Engineer: The target is a CENP-V/GFA domain-containing protein from leotiomyceta: MPTNGRCLCGDVKVQITTPISTLSSLVCHCANCKRRSGGVASYAFMVPKEHASITGDNHVNHSDPNTSSGKPMQRSMCSRCGSPVRIIEGHAPDVWCLQYGLFADEVELPRPKLELFRSKACGWVAEVGEDVKETQ

The starting minibinder is: GRRPRMTARELIAELREILPSPVESIEFFFILREIVEEPDPEYRPAYRDDIERARKKAGGRPRLRELIERVEEQL

Predicted starting complex, target first:
């Protein structure tokens, strides 16, 4: 059963064709993820690209060169409302990281599996991941 | 035997060779990549925790365990 999500204004639509319960996911506390998401952390499903689709004329991509690996991270958003949509780690372009917020009110958002950059987390934010890394 | 220092590009390539799941390979990559890129000696205990976490995730899979051992040798 596919799961549908959308940006704030609805112009960018996403679909995941595999059950949400089977997906892996992450939470990241690094500064770039905070700046990009506008929150104290960024939460995303990790989905093989063949199991997801994104439509909408306002879906735009930013190639972020500020990475430790030297490969730019691809970060996308809706150009009308600014909602963050997708992140692609440059070393693994076949996996899409789709922002949890796209699916608000569509599904019960699960506890993330992997928690990254825990040492950069705000001190009042509880540890939530099943697998926690203090660093990247 | 001691090996040349593994890079992040080499790590993900070996993970992709061992693991058919692209998601599982990136999960291991995220756990281990800082050790191969620019480890900070101040975080050495955290990197040891990362190695142990990767071992538990790998279970009894020998090619993964061998790769994790090679990463551990870079601490």
């Amino acid at each position: 059963m596919p799961t549908n999500g959308r940006c704030l204004c609805g112009d960018v639509k996403v679909q995941i064709t595999t059950p949400i319960s089977t997906l892996s996911s992450l939470v990241c506390h690094c500064a770039n993820c905070k700046r990009r998401s506008g929150g104290v952390a960024s939460y995303a499903f990790m989905v093989p690209k063949e199991h997801a689709s994104i439509t909408g004329d306002n879906h735009v991509n930013h190639s972020d060169p500020n990475t430790s690996s030297g490969k730019p991270m691809q970060r996308s958003m809706c150009s009308r409302c600014g909602s963050p949509v997708r992140i692609i780690e440059g070393h693994a372009p076949d996996v899409w990281c789709l922002q949890y917020g796209l699916f608000a009110d569509e599904v019960e958002l699960p506890r993330p599996k992997l928690e990254l950059f825990r040492s950069k987390a705000c001190g009042w934010v509880a540890e939530v991941g099943e697998d926690v890394k203090e660093t990247q | 035997g001691r090996r040349p220092r593994m890079t992040a590009r080499e790590l993900i390539a070996e993970l992709r060779e061992i693991l058919p799941s692209p998601v599982e390979s990136i999960e291991f990559f995220f756990i281990l990549r800082e050790i191969v890129e620019e480890p900070d000696p101040e975080y050495r205990p955290a990197y040891r925790d990362d190695i142990e976490r990767a071992r538990k995730k790998a279970g009894g899979r020998p090619r993964l365990r061998e790769l994790i051992e090679r990463v551990e040798e870079q601490l």

Analyst: None of these binders has been made or tested, so every structure and binding effect is a prediction.

Engineer: What happens with asparagine in place of the binder's Tyr43, which rests against the target's Thr135?

Analyst: Predicted binding is essentially unchanged, and the starting design remains the template. Asn43 finds no lasting partner, so the ring's contact seems dispensable.

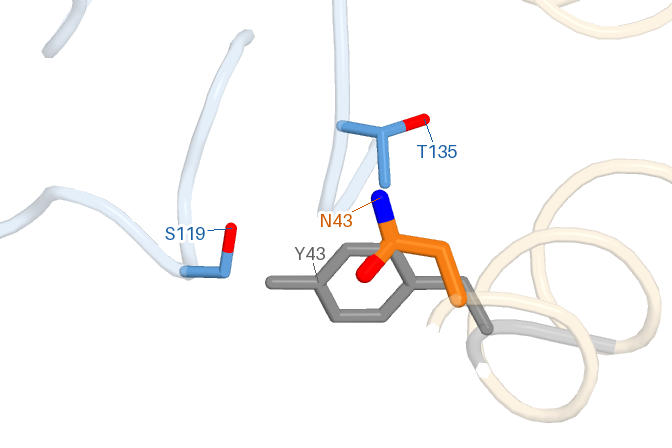
Asparagine in place of Tyr43 near the target's Ser119 and Thr135, with old side chains gray, new ones orange and target residues blue. In every panel, a dashed line is a polar contact in that particular model; only those that persist from model to model count as bonds in the text.

Engineer: And lysine in place of Ile12, with methionine in place of Pro22? Ile12 lies against the target's His91, while Pro22 grazes its Asp94 and Val95.

Analyst: This design is predicted to bind worse, so both mutations are dropped. It has no reliable docked position. Losing a nonpolar contact or proline's rigidity could be responsible.

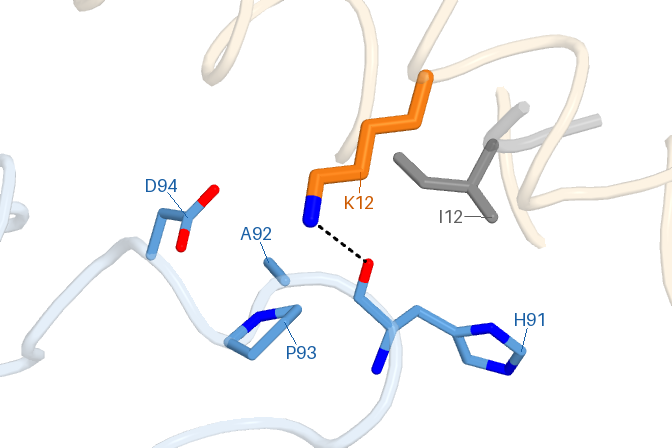
Lysine in place of Ile12, with the target's His91, Ala92 and Asp94.

Engineer: What about isoleucine in place of Pro22 and methionine in place of Glu27? The glutamate hydrogen-bonds to the target's Ser24, touches Met46 and forms a salt bridge with Lys113.

Analyst: The predicted effect is negative, and the template stays. Again the binder cannot be placed with confidence. Methionine cannot reproduce glutamate's polar bonds, but both unfavorable pairs also remove Pro22, so the cause is unresolved.

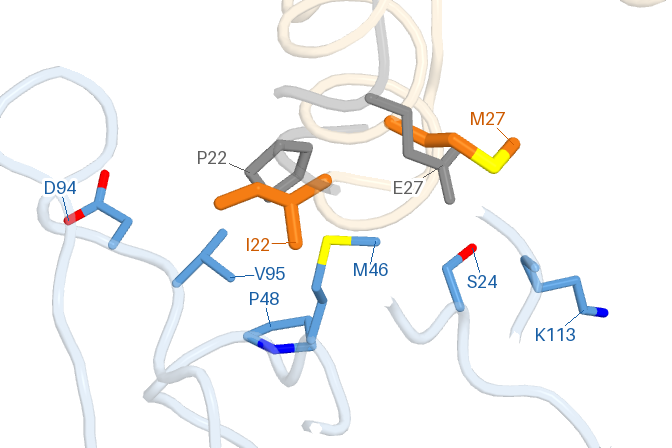
Isoleucine in place of Pro22 and methionine in place of Glu27, near the target's Ser24, Met46, Val95 and Lys113.

Engineer: Suppose we have isoleucine in place of Tyr43, the neighbor of the target's Thr135, and glycine in place of Ala46, which has no regular target contact.

Analyst: Predicted binding is about the same, and neither is kept. Neither new residue engages the target steadily, although the binder's Phe30 now reaches the target's Met46. Both positions look peripheral.

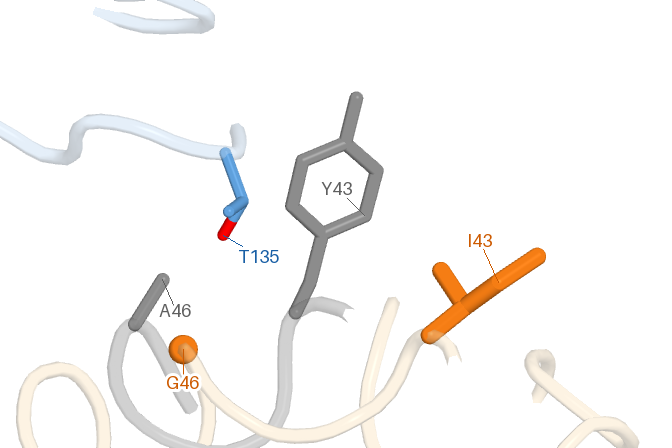
Isoleucine in place of Tyr43 and glycine in place of Ala46 near the target's Thr135, with the old binder overlaid on the new pose.

Engineer: How does serine fare in place of Phe29, whose ring sits against the target's Glu89 and His91?

Analyst: Predicted binding is weaker, so Phe29 stays. No trustworthy complex emerges. Serine is small and polar, and probably cannot cover the surface the ring does.

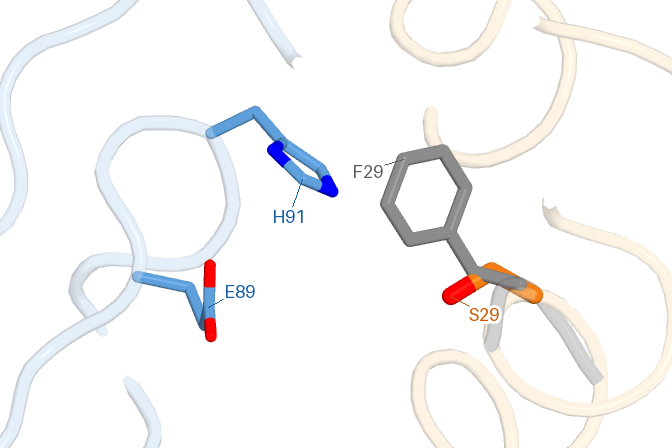
Serine in place of Phe29, beside the target's Glu89 and His91.

Engineer: What about leucine in place of Ile26, which touches the target's Glu89 and Ala92?

Analyst: The design is predicted to bind better and becomes the template. Leucine keeps both contacts and adds the target's Val95, while the binder's Phe30 gains Met46. Leucine branches farther from the backbone, which may suit both this hydrophobic patch and the binder's helix.

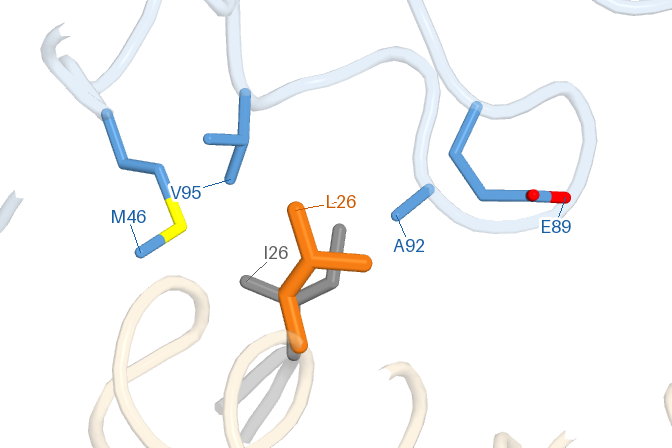
Leucine in place of Ile26, among the target's Met46, Glu89, Ala92 and Val95.

Engineer: Now take leucine in place of Phe30 and lysine in place of Arg53. The ring contacts the target's Leu26, Met46, Glu89 and Leu116, and the arginine hydrogen-bonds to the backbone of its Glu115.

Analyst: Predicted binding is stronger, and both mutations enter the template. Leu30 settles against the target's Leu114 and Leu116, and Lys53 touches Val132 and bonds to its backbone. The binder's Ile31 also gains a backbone hydrogen bond to the target's Lys133. A smaller side chain at position 30 may let the helix seat better, though either mutation could explain the gain.

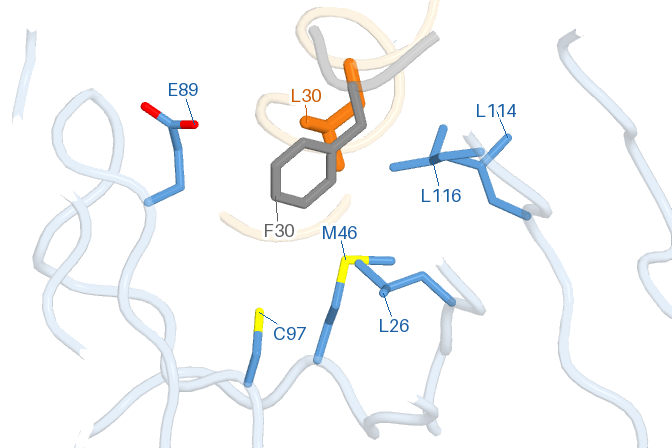
Leucine in place of Phe30, with the target's Leu26, Met46, Leu114 and Leu116.

Engineer: What does arginine do in place of Glu37, which lies against the target's Ser69?

Analyst: Its predicted effect is negative, so glutamate stays. Arg37 touches the target's Ser68 and Ser69 and bonds to the Ser68 backbone, but the binder's Ile31 loses its bond to Lys133. Accommodating the long, positive side chain may shift the helix.

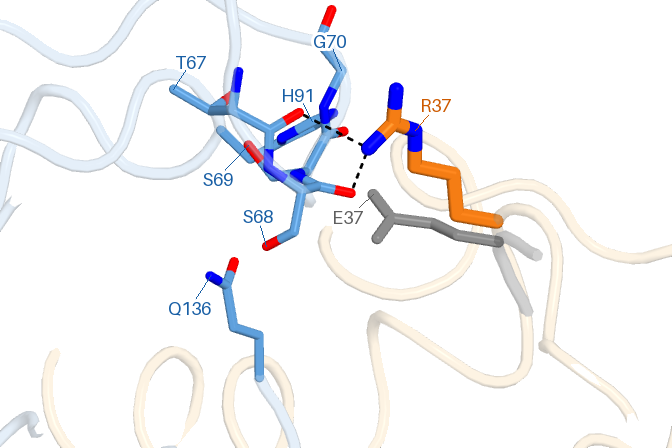
Arginine in place of Glu37, near the target's Ser68, Ser69 and Gln136.

Engineer: Consider aspartate in place of Arg9 and glycine in place of Glu34. Arg9 only brushes the target's His91, while Glu34 hydrogen-bonds to its Thr135 and the backbone of Gln136.

Analyst: The pair is predicted to bind better, giving a new template. Asp9 forms a salt bridge with the target's Lys71, while Gly34 gives up both hydrogen bonds and just skims Gln136. Complementing the lysine's charge is a plausible reason, but neither mutation appears alone.

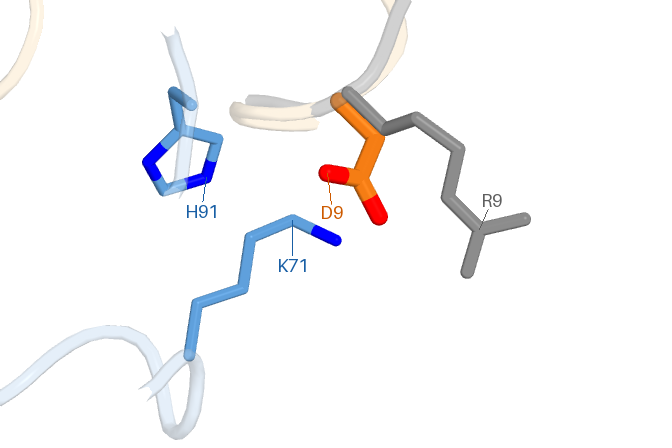
Aspartate in place of Arg9, near the target's Lys71 and His91.

Engineer: And tyrosine in place of that bridging Asp9, with leucine in place of Val23, which nestles among the target's Met46, Val47, Pro48 and Val95?

Analyst: Predicted binding is weaker, and the template stands. Tyr9 leans on the target's Lys71 and His91 without a salt bridge. The new leucine keeps valine's partners and adds the target's Leu23, but other contacts rearrange, with the binder's Leu26 leaving Glu89 and its Leu30 leaving Leu116. Lost charge or crowding could account for it.

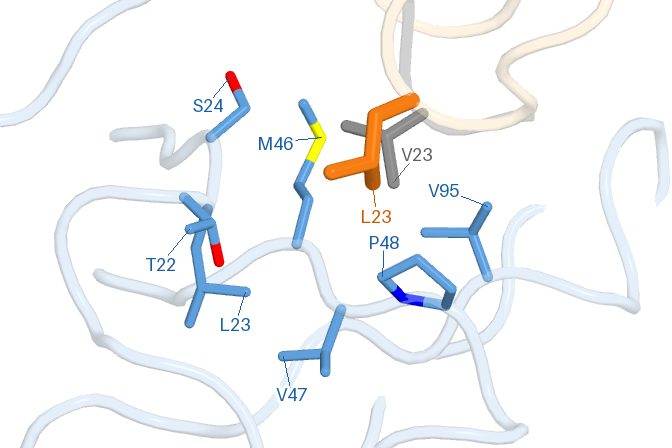
Leucine in place of Val23, with the target's Leu23, Met46, Val47, Pro48 and Val95.

Engineer: What about glutamine in place of Leu30, which sits against the target's Leu114 and Leu116?

Analyst: It is predicted to bind worse, so leucine is retained. Gln30 reaches the same two residues, but the binder's Leu26 loses the target's Glu89. A polar amide probably gives up water here without finding hydrogen bonds in return.

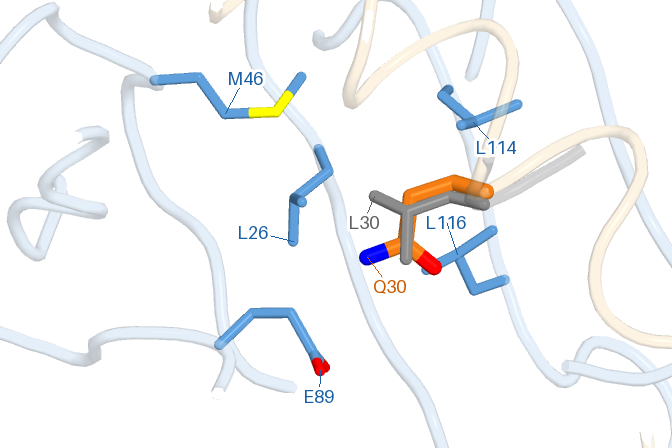
Glutamine in place of Leu30, near the target's Glu89, Leu114 and Leu116.

Engineer: And arginine in place of Leu30, against those same two leucines?

Analyst: Predicted binding is far weaker, and the mutation is discarded. Arg30 leaves both and touches only the target's Leu26. The binder's Ala8 and Leu26 also lose the target's His91 and Glu89, respectively. A bulky, charged group seems especially ill suited to this hydrophobic surface.

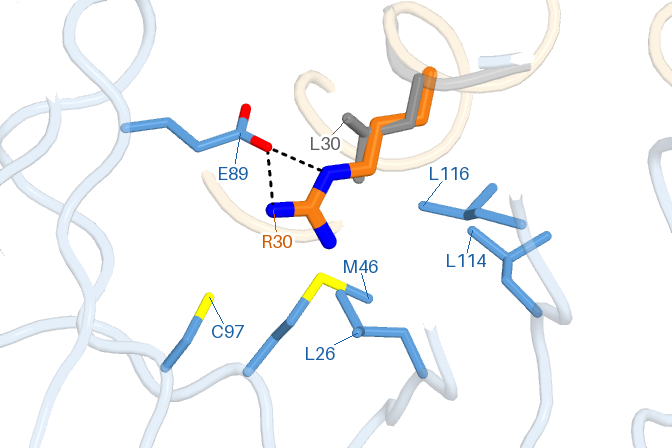
Arginine in place of Leu30, with the target's Leu26, Leu114 and Leu116.

Engineer: What follows from arginine in place of Ala8 and tryptophan in place of Tyr43? The old residues touch the target's His91 and Thr135, respectively.

Analyst: The predicted effect is roughly neutral, leaving the template as it is. Arg8 keeps His91, adds the target's Ser69 and bonds to the Ser68 backbone, and Trp43 reaches Ser119 as well as Thr135. However, the binder's Glu37 loses a hydrogen bond to Ser68, so gains and losses may cancel.

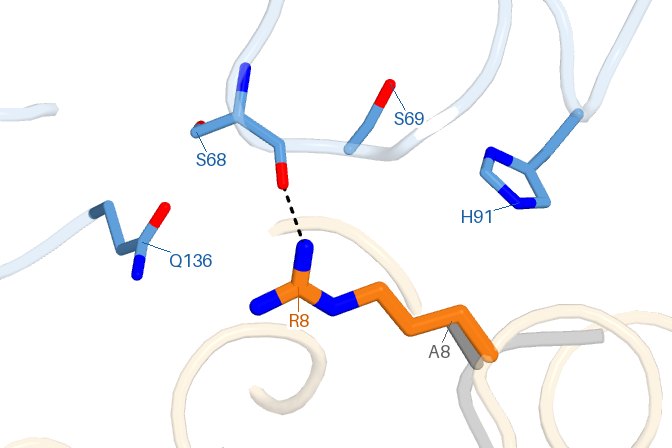
Arginine in place of Ala8, near the target's Ser68, Ser69 and His91.

Engineer: How about valine in place of Phe29 and leucine in place of Glu37? Here Phe29 touches the target's His91, and Glu37 hydrogen-bonds to its Ser68 and Gln136.

Analyst: Together they are predicted to bind worse, and neither carries forward. Val29 has no consistent contact, Leu37 merely rests on the target's Ser69, and the binder's Leu26 loses Glu89. Valine is probably too short and leucine cannot make those hydrogen bonds, so either could hurt.

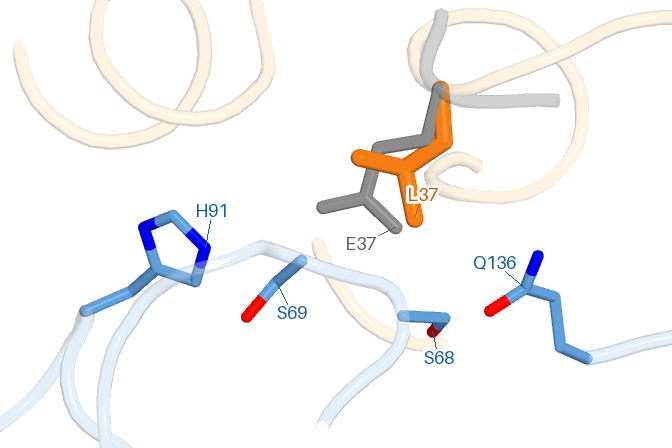
Leucine in place of Glu37, near the target's Ser68, Ser69 and Gln136.

Engineer: Take isoleucine in place of Asp9 and tyrosine in place of Lys53. Asp9 pairs with the target's Lys71, while Lys53 lies along its Asp131 and Val132, bonding to the latter's backbone.

Analyst: The predicted effect is negative, so the template is unchanged. Ile9 touches Lys71 but cannot pair with its charge. Tyr53 bonds to the target's Asp131 and reaches Leu114, which the binder's Leu30 loses. The missing salt bridge or an intruding ring could be the cause.

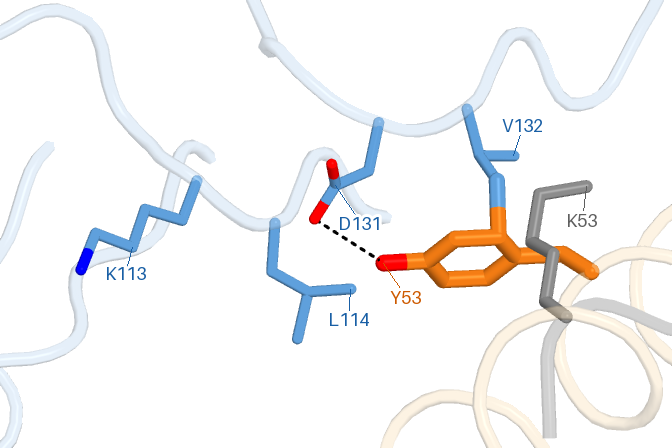
Tyrosine in place of Lys53, with the target's Leu114, Asp131 and Val132.

Engineer: What about asparagine in place of Tyr43 with leucine in place of Lys53? The tyrosine still touches the target's Thr135, and the lysine its Asp131 and Val132.

Analyst: Predicted binding is stronger, and this becomes the template. Asn43 makes no steady contact, while Leu53 lies against the target's Asp131 and Lys133. The binder's Asp50 gains a hydrogen bond to Thr135, though its Ile31 loses the one to Lys133. Asn43 alone is neutral in the starting design, which points tentatively to leucine, perhaps because it removes a positive charge near Lys133.

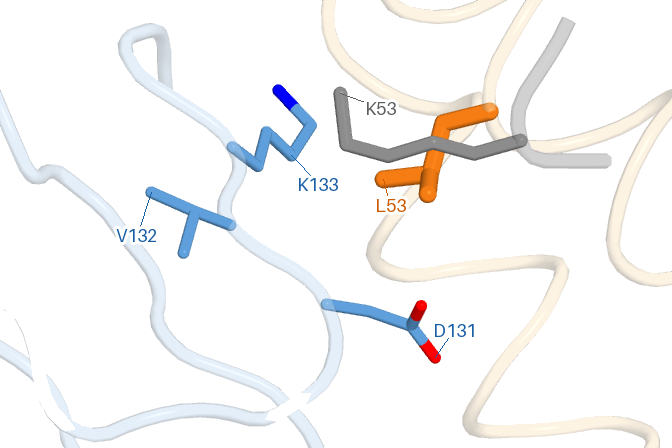
Leucine in place of Lys53, beside the target's Asp131, Val132 and Lys133.

Engineer: And valine in place of Leu30, with lysine in place of Leu53? Leu30 contacts the target's Leu114 and Leu116, and Leu53 its Asp131 and Lys133.

Analyst: This design is predicted to bind worse, so both leucines stay. Val30 reaches only Leu116, and Lys53 trades leucine's contacts for a bond to the target's Val132 backbone. Valine may underfill the site, but the returning lysine could also contribute.

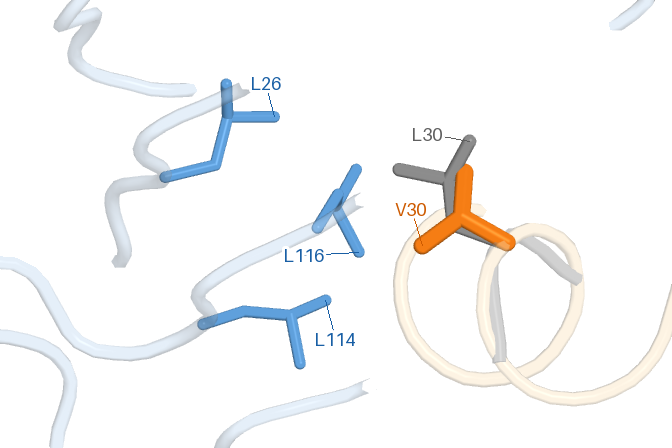
Valine in place of Leu30, with the target's Leu26, Leu114 and Leu116.

Engineer: Which design is best overall?

Analyst: The template carrying Asp9, Leu26, Leu30, Gly34, Asn43 and Leu53, whose predicted binding is far stronger than the starting design's: GRRPRMTADELIAELREILPSPVESLEFFLILRGIVEEPDPENRPAYRDDIELARKKAGGRPRLRELIERVEEQL

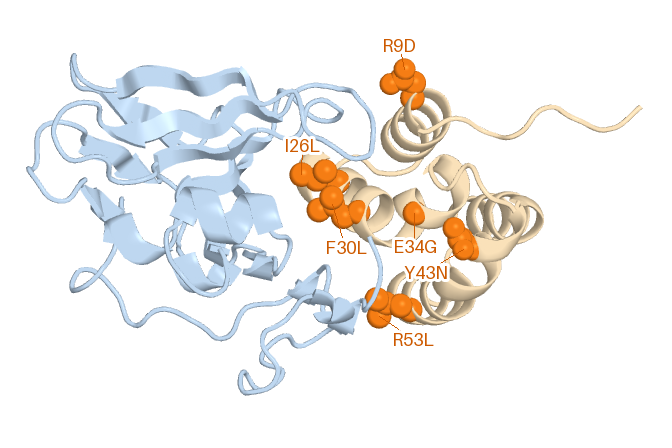
The whole final complex, with the target pale blue, the binder pale orange and side chains that differ from the start as orange spheres.

Engineer: So what does this target want from a binder?

Analyst: The predictions favor a closely fitted hydrophobic face on the binder's second helix. There, Pro22 and Val23 meet the target's Pro48 and Val95, Leu26 meets Ala92 and Val95, Phe29 covers Glu89 and His91, and Leu30 spans Leu114 and Leu116. On the flanking helices, Ile12 rests on the target's His91, and Leu53 on Asp131 and Lys133.

Around that core, the modelled complex pairs the binder's Asp9, Arg16, Arg33 and Asp50 with the target's oppositely charged Lys71, Asp94, Glu89 and Lys133, respectively. The binder's Glu27 and Glu37 hydrogen-bond to the target's Ser24 and Ser68. Several of these preferences rest only on paired mutations or modelled contacts.

Binder position 43 appears tolerant. The predictions argue most clearly against polar or charged residues at 30, a small polar one at 29 and arginine at 37, and they suggest that extra contacts are worth little when they unsettle the core.